User: An arginine on a short helix, beside a cluster of loop prolines, marks this site on a DUF5666 domain-containing protein from Alphaproteobacteria. How does a 90-residue minibinder meet it?

Target: MFLLGAGASFLTLPALAHHGWRWAEDGQFELTGLIREIYIGPPHGILEVDVDGVMWRVELGPPSRMRGAGLEEGTLNAGQEVLASGHRSKDRSENRMKAERITVAGITYDMYPNRSG

Starting binder: IYDLGAFADEAEQRRFYRRVRRDYRRAEYIFYNSRDNRRLMRAQNATDDVIDALWHLYISTGGTGELGRLAYRLYAAAERLDDKYIRLLN

In silico complex, binder last:
């Protein structure tokens, strides 16, 4: 899954301009959709989520944050419904968010328990 | 909190590395020297920003050379520091 190098702005200049949490809006944002692709690894996890036919890139925490939340390889599977709660990109031309927590199968995995939405 | 845009040259990359390293060292210092939960939580958030910045830098070098190796090494240290913060605060 070499396309999952999050922050690797390999060919599109607008995608290179992400700033930690500054690329995300301050307001709370949620989406619900079907997990299509899953990347668990450095620098942080990524879900590609199908929201009514629109693909969203949902960035998760780094490996340390995912482990702390109980998100391991095998916890998530393609085809599962996910509720992602966090902050969407300030760049409204892209469907991208940073998730503080996700809910799958009724279980909430909170990667950033000390961040308020 | 970093501007993760493209770098103009290697000198800009090296200045960025030094800035991020300074921020990492501050977060590490706070971990070992503070008992104030709010300060610890802010430093953990700063460590998350450091992690993203170092991976961005690592990719920008093509994952090669001295700067690429330095960026990856410090990225790994920042991940370990975040692990420590998680165990302390959770």
């Amino acid at each position: 899954m070499f396309l999952l190098g999050a922050g690797a702005s390999f060919l599109t200049l607008p995608a290179l301009a992400h700033h930690g949490w500054r690329w995300a809006e301050d307001g709370q944002f949620e989406l619900t959709g079907l997990i299509r692709e899953i990347y668990i690894g450095p620098p942080h996890g990524i879900l590609e989520v199908d929201v009514d036919g629109v693909m969203w890139r949902v960035e998760l925490g780094p490996p340390s944050r995912m482990r702390g939340a109980g998100l391991e390889e095998g916890t998530l599977n393609a085809g599962q419904e996910v509720l992602a709660s966090g902050h969407r990109s300030k760049d409204r031309s892209e469907n991208r968010m940073k998730a503080e927590r996700i809910t799958v199968a009724g279980i909430t995995y909170d990667m950033y328990p000390n961040r308020s939405g | 909190i970093y501007d993760l845009g493209a770098f103009a040259d290697e000198a800009e990359q090296r200045r960025f590395y030094r800035r991020v390293r300074r921020d990492y060292r501050r977060a590490e210092y706070i971990f070992y020297n503070s008992r104030d939960n709010r300060r610890l939580m802010r430093a953990q958030n700063a460590t998350d920003d450091v992690i993203d910045a170092l991976w961005h830098l690592y990719i920008s070098t093509g994952g090669t050379g001295e700067l690429g190796r330095l960026a990856y090494r410090l990225y790994a240290a920042a991940e370990r520091l975040d692990d420590k913060y998680i165990r302390l605060l959770n």

Expert: That arginine is target R65, which forms salt bridges with binder D48 on helix 2 and D82 on helix 3. Binder I51, W55, Y75 and E79 cover the target prolines P42, P43, P62 and P63. All structures and outcomes here are computed predictions, unconfirmed by experiment.

User: What does Y75→V/E79→Y do to the binder?

Expert: It underperforms the start in silico. On helix 3, Y75 rests against target P42, while E79 touches target P63 and hydrogen-bonds to S64. The variant has no reliable placement, and this step cannot separate the two edits.

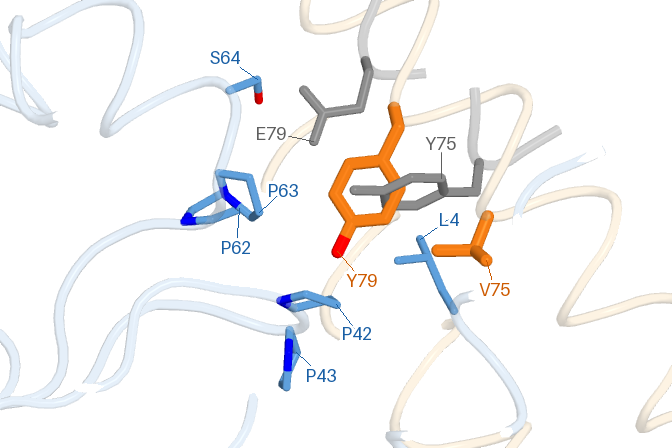
Y75→V/E79→Y near target P42, P63 and S64, with old side chains gray, new ones orange and target residues blue. Only one of the repeated predictions is pictured each time, with dashes for its possible hydrogen bonds; the discussion ignores those that don't recur across predictions.

User: And D48→L?

Expert: This scores below the start. Leucine resembles aspartate in shape but lacks the charge to pair with target R65. That loss may be the cause, though the variant's position is too uncertain to tell.

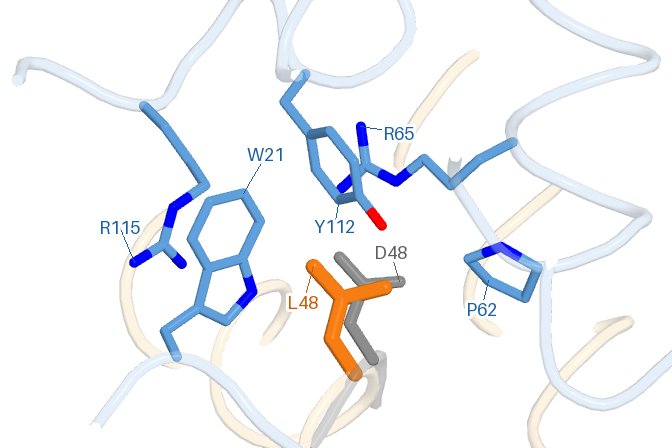
D48→L beside target P62, R65 and Y112.

User: What about D3→H/N45→V?

Expert: The pair is expected to hurt. Binder D3, in a loop, makes no lasting target contact, and N45 on helix 2 only grazes target R65 and R115. Those contacts do not explain the drop, and no dependable complex emerges for the variant.

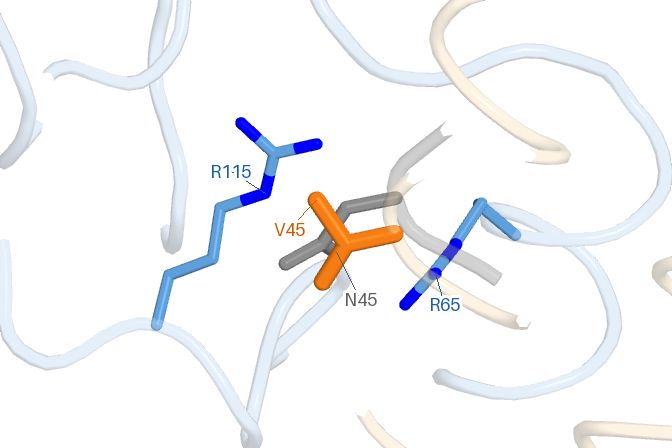
N45→V near target R65 and R115.

User: How does E79→Y fare alone?

Expert: It underperforms the start in silico, even with Y75 intact. Glutamate hydrogen-bonds to both the backbone and side chain of target S64. A bulky ring plausibly fits that arrangement poorly, but the variant cannot be placed with confidence.

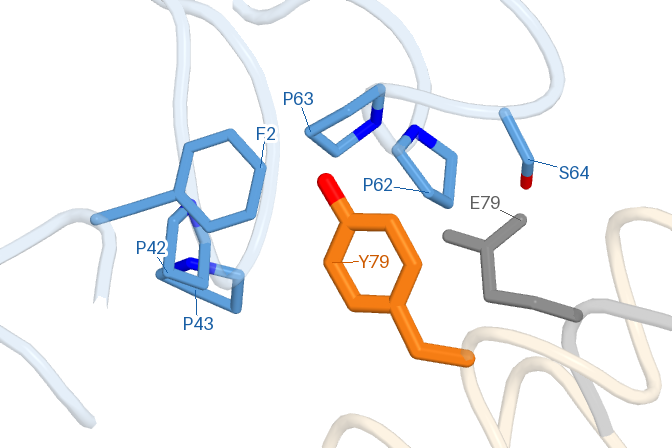
E79→Y near target P62, P63 and S64.

User: And A6→S/E79→Q?

Expert: Together they score below the start, which remains the current lead. Binder A6 is a loop residue with no regular target contact, so suspicion falls on changing E79 beside target P63 and S64. With two edits and no trustworthy pose, that is only an inference.

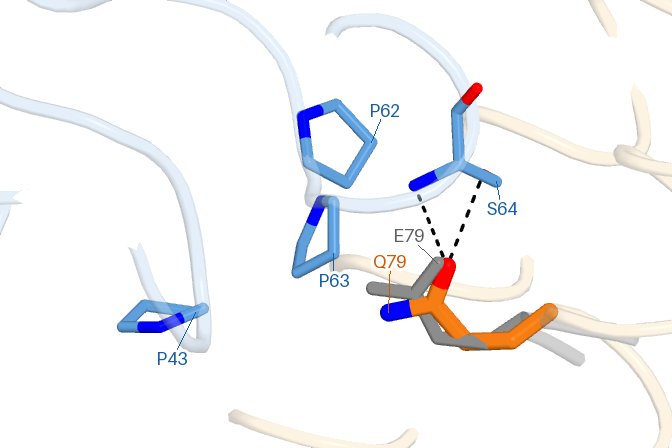
E79→Q beside target P62, P63 and S64.

User: What happens with M41→L/I59→E?

Expert: It scores far above the start and becomes the current lead. Both positions lie on helix 2. L41 leans on target N114 as methionine does, and E59 brushes target H19, where isoleucine has no consistent contact. The binder also shifts, and its D52 gains a hydrogen bond to target H44. Better seating may explain the gain, but neither edit can be credited alone.

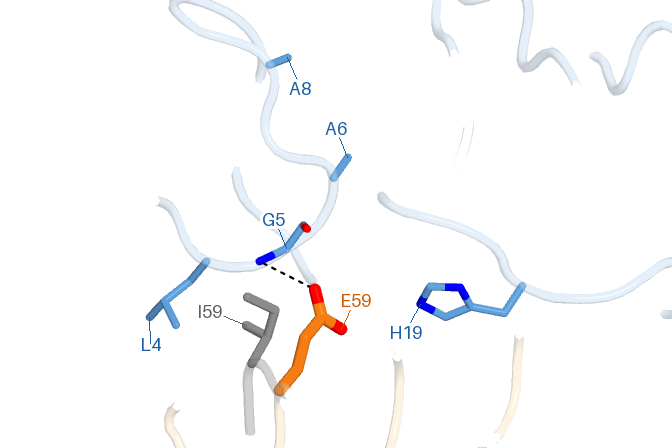
I59→E near target L4, G5, A6, A8 and H19.

User: From there, what does L41→I do?

Expert: It scores about level with the current lead, so L41 stays. Either isomer lies against target N114. The pose moves, adding a hydrogen bond from binder N45 to target R65, while binder D52 loses one to the target G20 backbone and binder I86 leaves R65. These changes may offset each other.

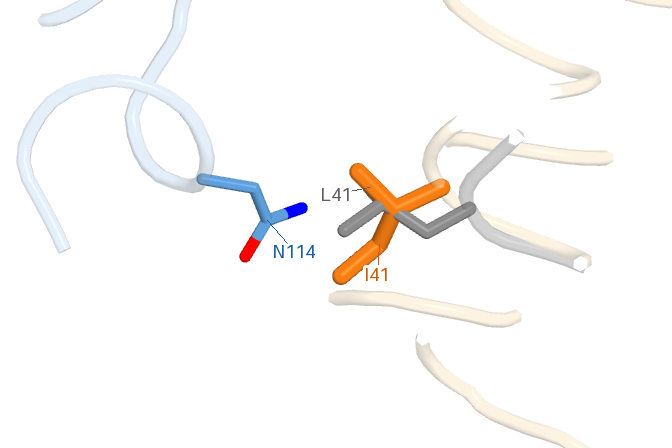
L41→I beside target N114.

User: And D48→E?

Expert: This edit is expected to hurt. Glutamate keeps the salt bridge to target R65 and packs against it, but the binder shifts. Its N90 reaches target P113 and N114, while its L41, Q44 and D52 lose contacts with target N114, R65 and G20, respectively. Length seems to matter here as well as charge.

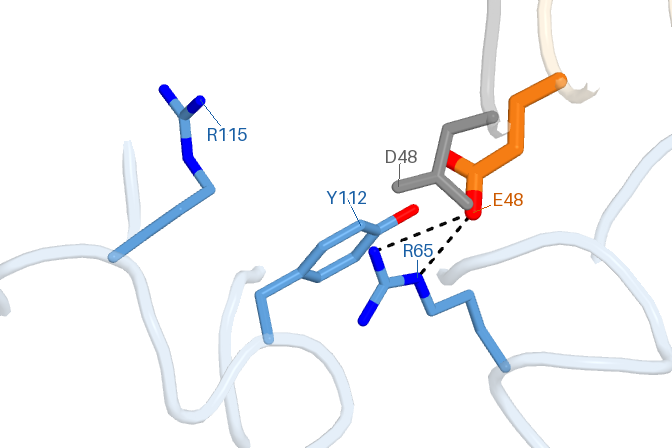
D48→E near target R65, Y112 and R115.

User: What about Y75→W?

Expert: It outperforms the current lead by a wide margin in silico and is carried forward. Tryptophan sits against target P42 as tyrosine does, and binder E79 gains packing against target S64. Proline rings stack well on aromatic faces, so the broader indole probably covers this patch better.

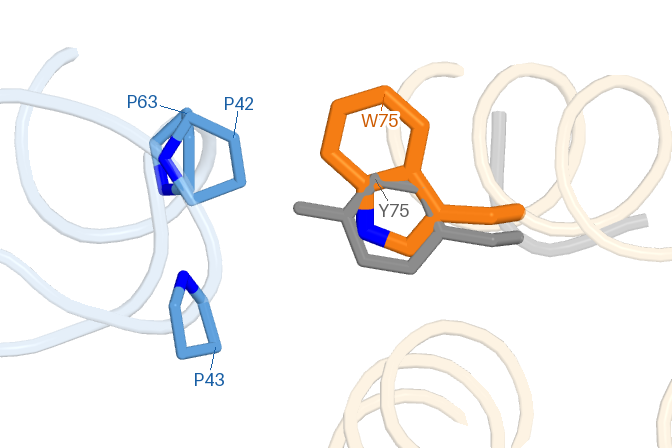
Y75→W beside target P42, P43 and P63.

User: How does the binder respond to L4→K?

Expert: It scores far below the current lead. Either side chain in this loop touches target H19. Elsewhere, binder Q44 gains a hydrogen bond to target N114, and binder I86 loses contact with target G68. A nonpolar group may suit the histidine ring better than a charged one, though the contacts hardly explain so large a drop.

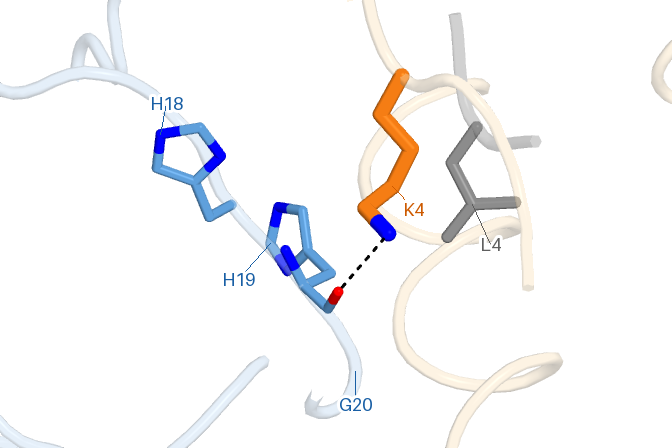
Binder L4→K beside target H18, H19 and G20.

User: And D48→H?

Expert: It is expected to hurt badly. Aspartate's salt bridge to target R65 is unavailable to a bulkier, mostly neutral ring, and the variant finds no reliable pose. Taken with leucine and glutamate, this suggests the position needs a short acid.

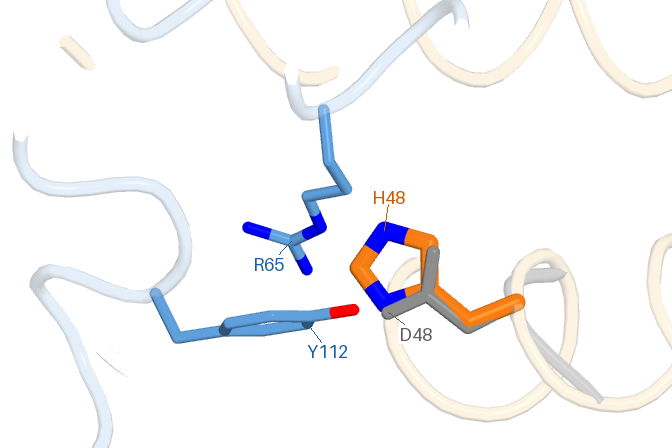
D48→H laid onto the earlier design's pose, near target R65 and Y112.

User: What does D82→M do?

Expert: It scores above the current lead and replaces it. On helix 3, aspartate touches and hydrogen-bonds to target S64 and forms a salt bridge with R65. Methionine gives up the polar bonds and packs against both, while binder D52 loses contact with target H19. With binder D48 already pairing with the arginine's charge, a flexible nonpolar neighbour may be worth more than another acid.

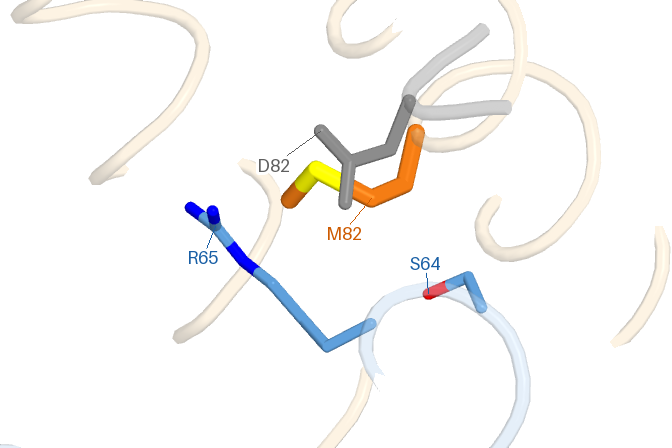
D82→M beside target S64 and R65.

User: What about D83→S, next door?

Expert: The prediction is essentially unchanged, and D83 stays. Serine only skims target S64 and R67, so aspartate's salt bridge to R67 goes, as does the one from binder E79. Binder D48 gains packing against target R65. The R67 bridges appear to contribute little.

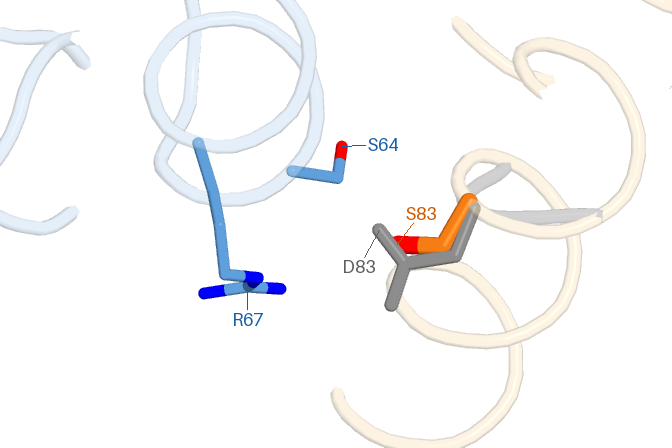
D83→S near target S64 and R67.

User: And D83→H?

Expert: It roughly ties with the current lead in silico and is not kept. Histidine makes only glancing contact with target S64 and R67, and the same salt bridges disappear. That two such different replacements leave the outcome steady suggests a tolerant position.

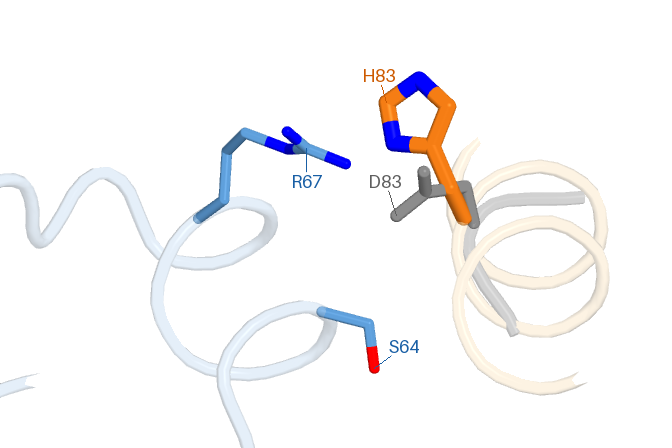
D83→H near target S64 and R67.

User: How does W75→M fare?

Expert: It underperforms heavily in silico. In the current lead, tryptophan spans target P42 and P63, whereas methionine holds no stable contact. Binder D52 also loses its hydrogen bond to target H44, and binder M82 its packing against target R65. A slim, flexible chain apparently cannot stand in for the broad ring.

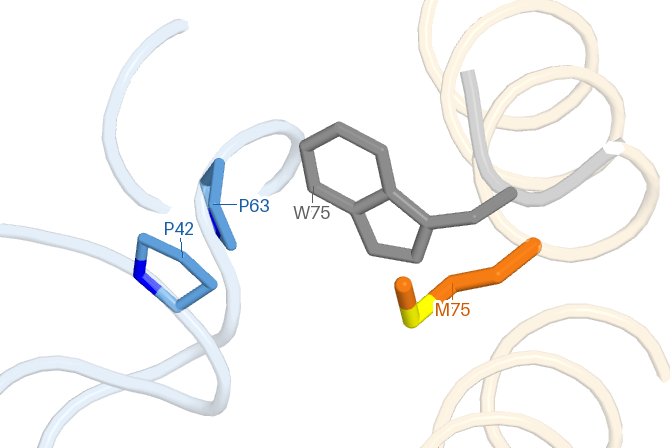
W75→M beside target P42 and P63.

User: What happens with Q13→M/R87→K?

Expert: This step is expected to make no real difference, and the current lead stands. Binder positions 13, on helix 1, and 87, on helix 3, have no sustained target contact before or after, which fits the outcome.

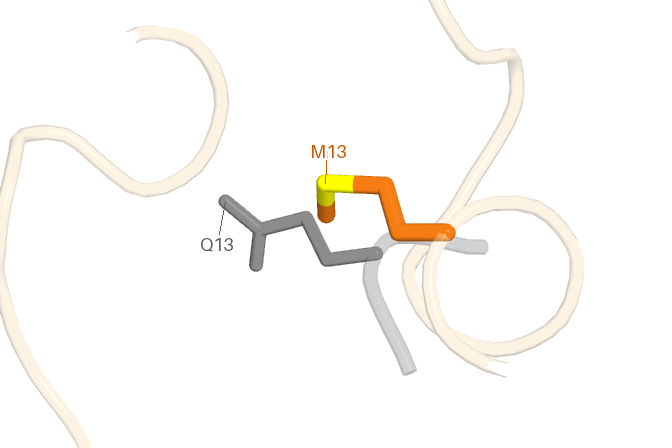
Q13→M, with no target residue close enough to be drawn.

User: And W75→M/L89→F?

Expert: The pair scores far below the current lead. Position 75 again loses target P42 and P63, and the binder shifts. On helix 3, L89 grazes target N114, while phenylalanine makes no persistent contact. Since W75→M alone causes a large drop, it is the likely cause here.

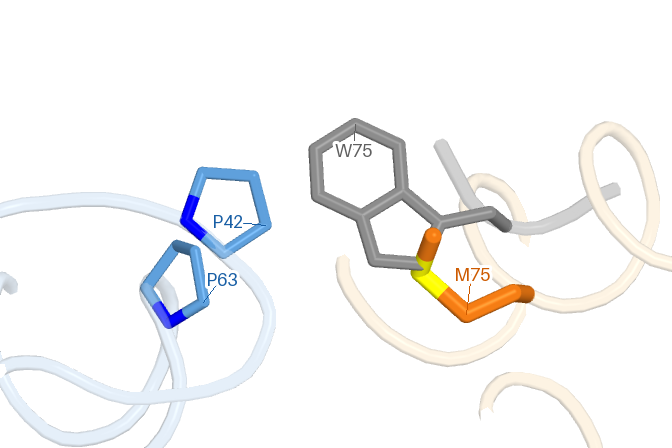
W75→M near target P42 and P63.

User: What does E79→Q do by itself?

Expert: It underperforms the current lead in silico. Glutamine keeps the packing against target P63 and S64 and the hydrogen bonds to S64, but loses the salt bridge to R67. That bridge also vanishes without penalty in the edits at binder 83, so it is a doubtful explanation alone. Binder D52 loses its hydrogen bond to target H44 here too, which may matter more.

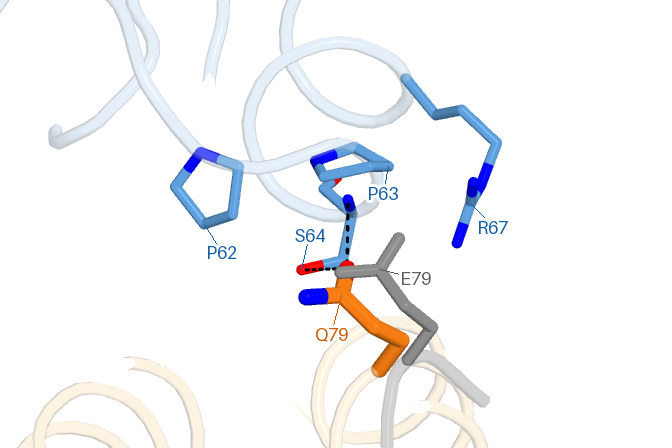
E79→Q beside target P63, S64 and R67.

User: Which design is best overall?

Expert: The one carrying M41→L/I59→E/Y75→W/D82→M. It scores far above the start, and its interface is predicted with confidence.

Its sequence: IYDLGAFADEAEQRRFYRRVRRDYRRAEYIFYNSRDNRRLLRAQNATDDVIDALWHLYESTGGTGELGRLAYRLWAAAERLMDKYIRLLN

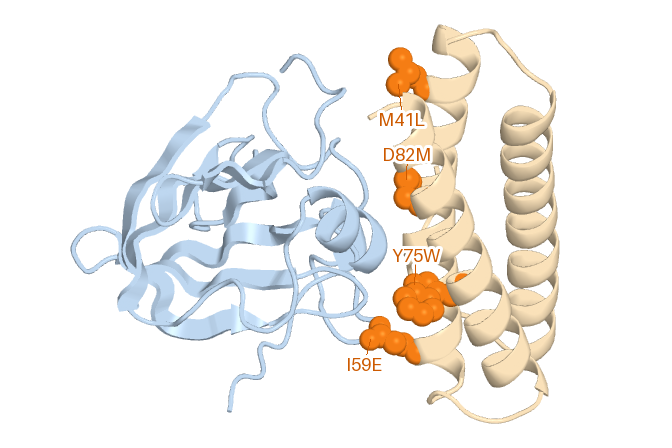
The whole final complex, with the target pale blue, the binder pale orange and side chains that differ from the start as orange spheres.

User: So what does this target want from a binder?

Expert: The predictions favor a broad aromatic face over target P42 and P63, best supplied among these variants by binder W75. Binder I51 and W55 extend the proline cover, though no edit tests them. At target R65, the favored arrangement is a short acid, binder D48, with nonpolar packing from M82.

The predictions also favor glutamate at binder 79, against target P63 and S64, and leucine over lysine at binder 4, beside target H19. Binder L41 and E59 are supported as a pair, and the hydrogen bond from binder D52 to target H44 looks worth preserving. Binder 83 tolerates serine or histidine, and 41 accepts isoleucine.

The edits to avoid, all expected to weaken binding, are removing the ring at binder 75, lengthening or neutralizing the acid at 48, replacing E79 with glutamine or tyrosine, and putting lysine at 4.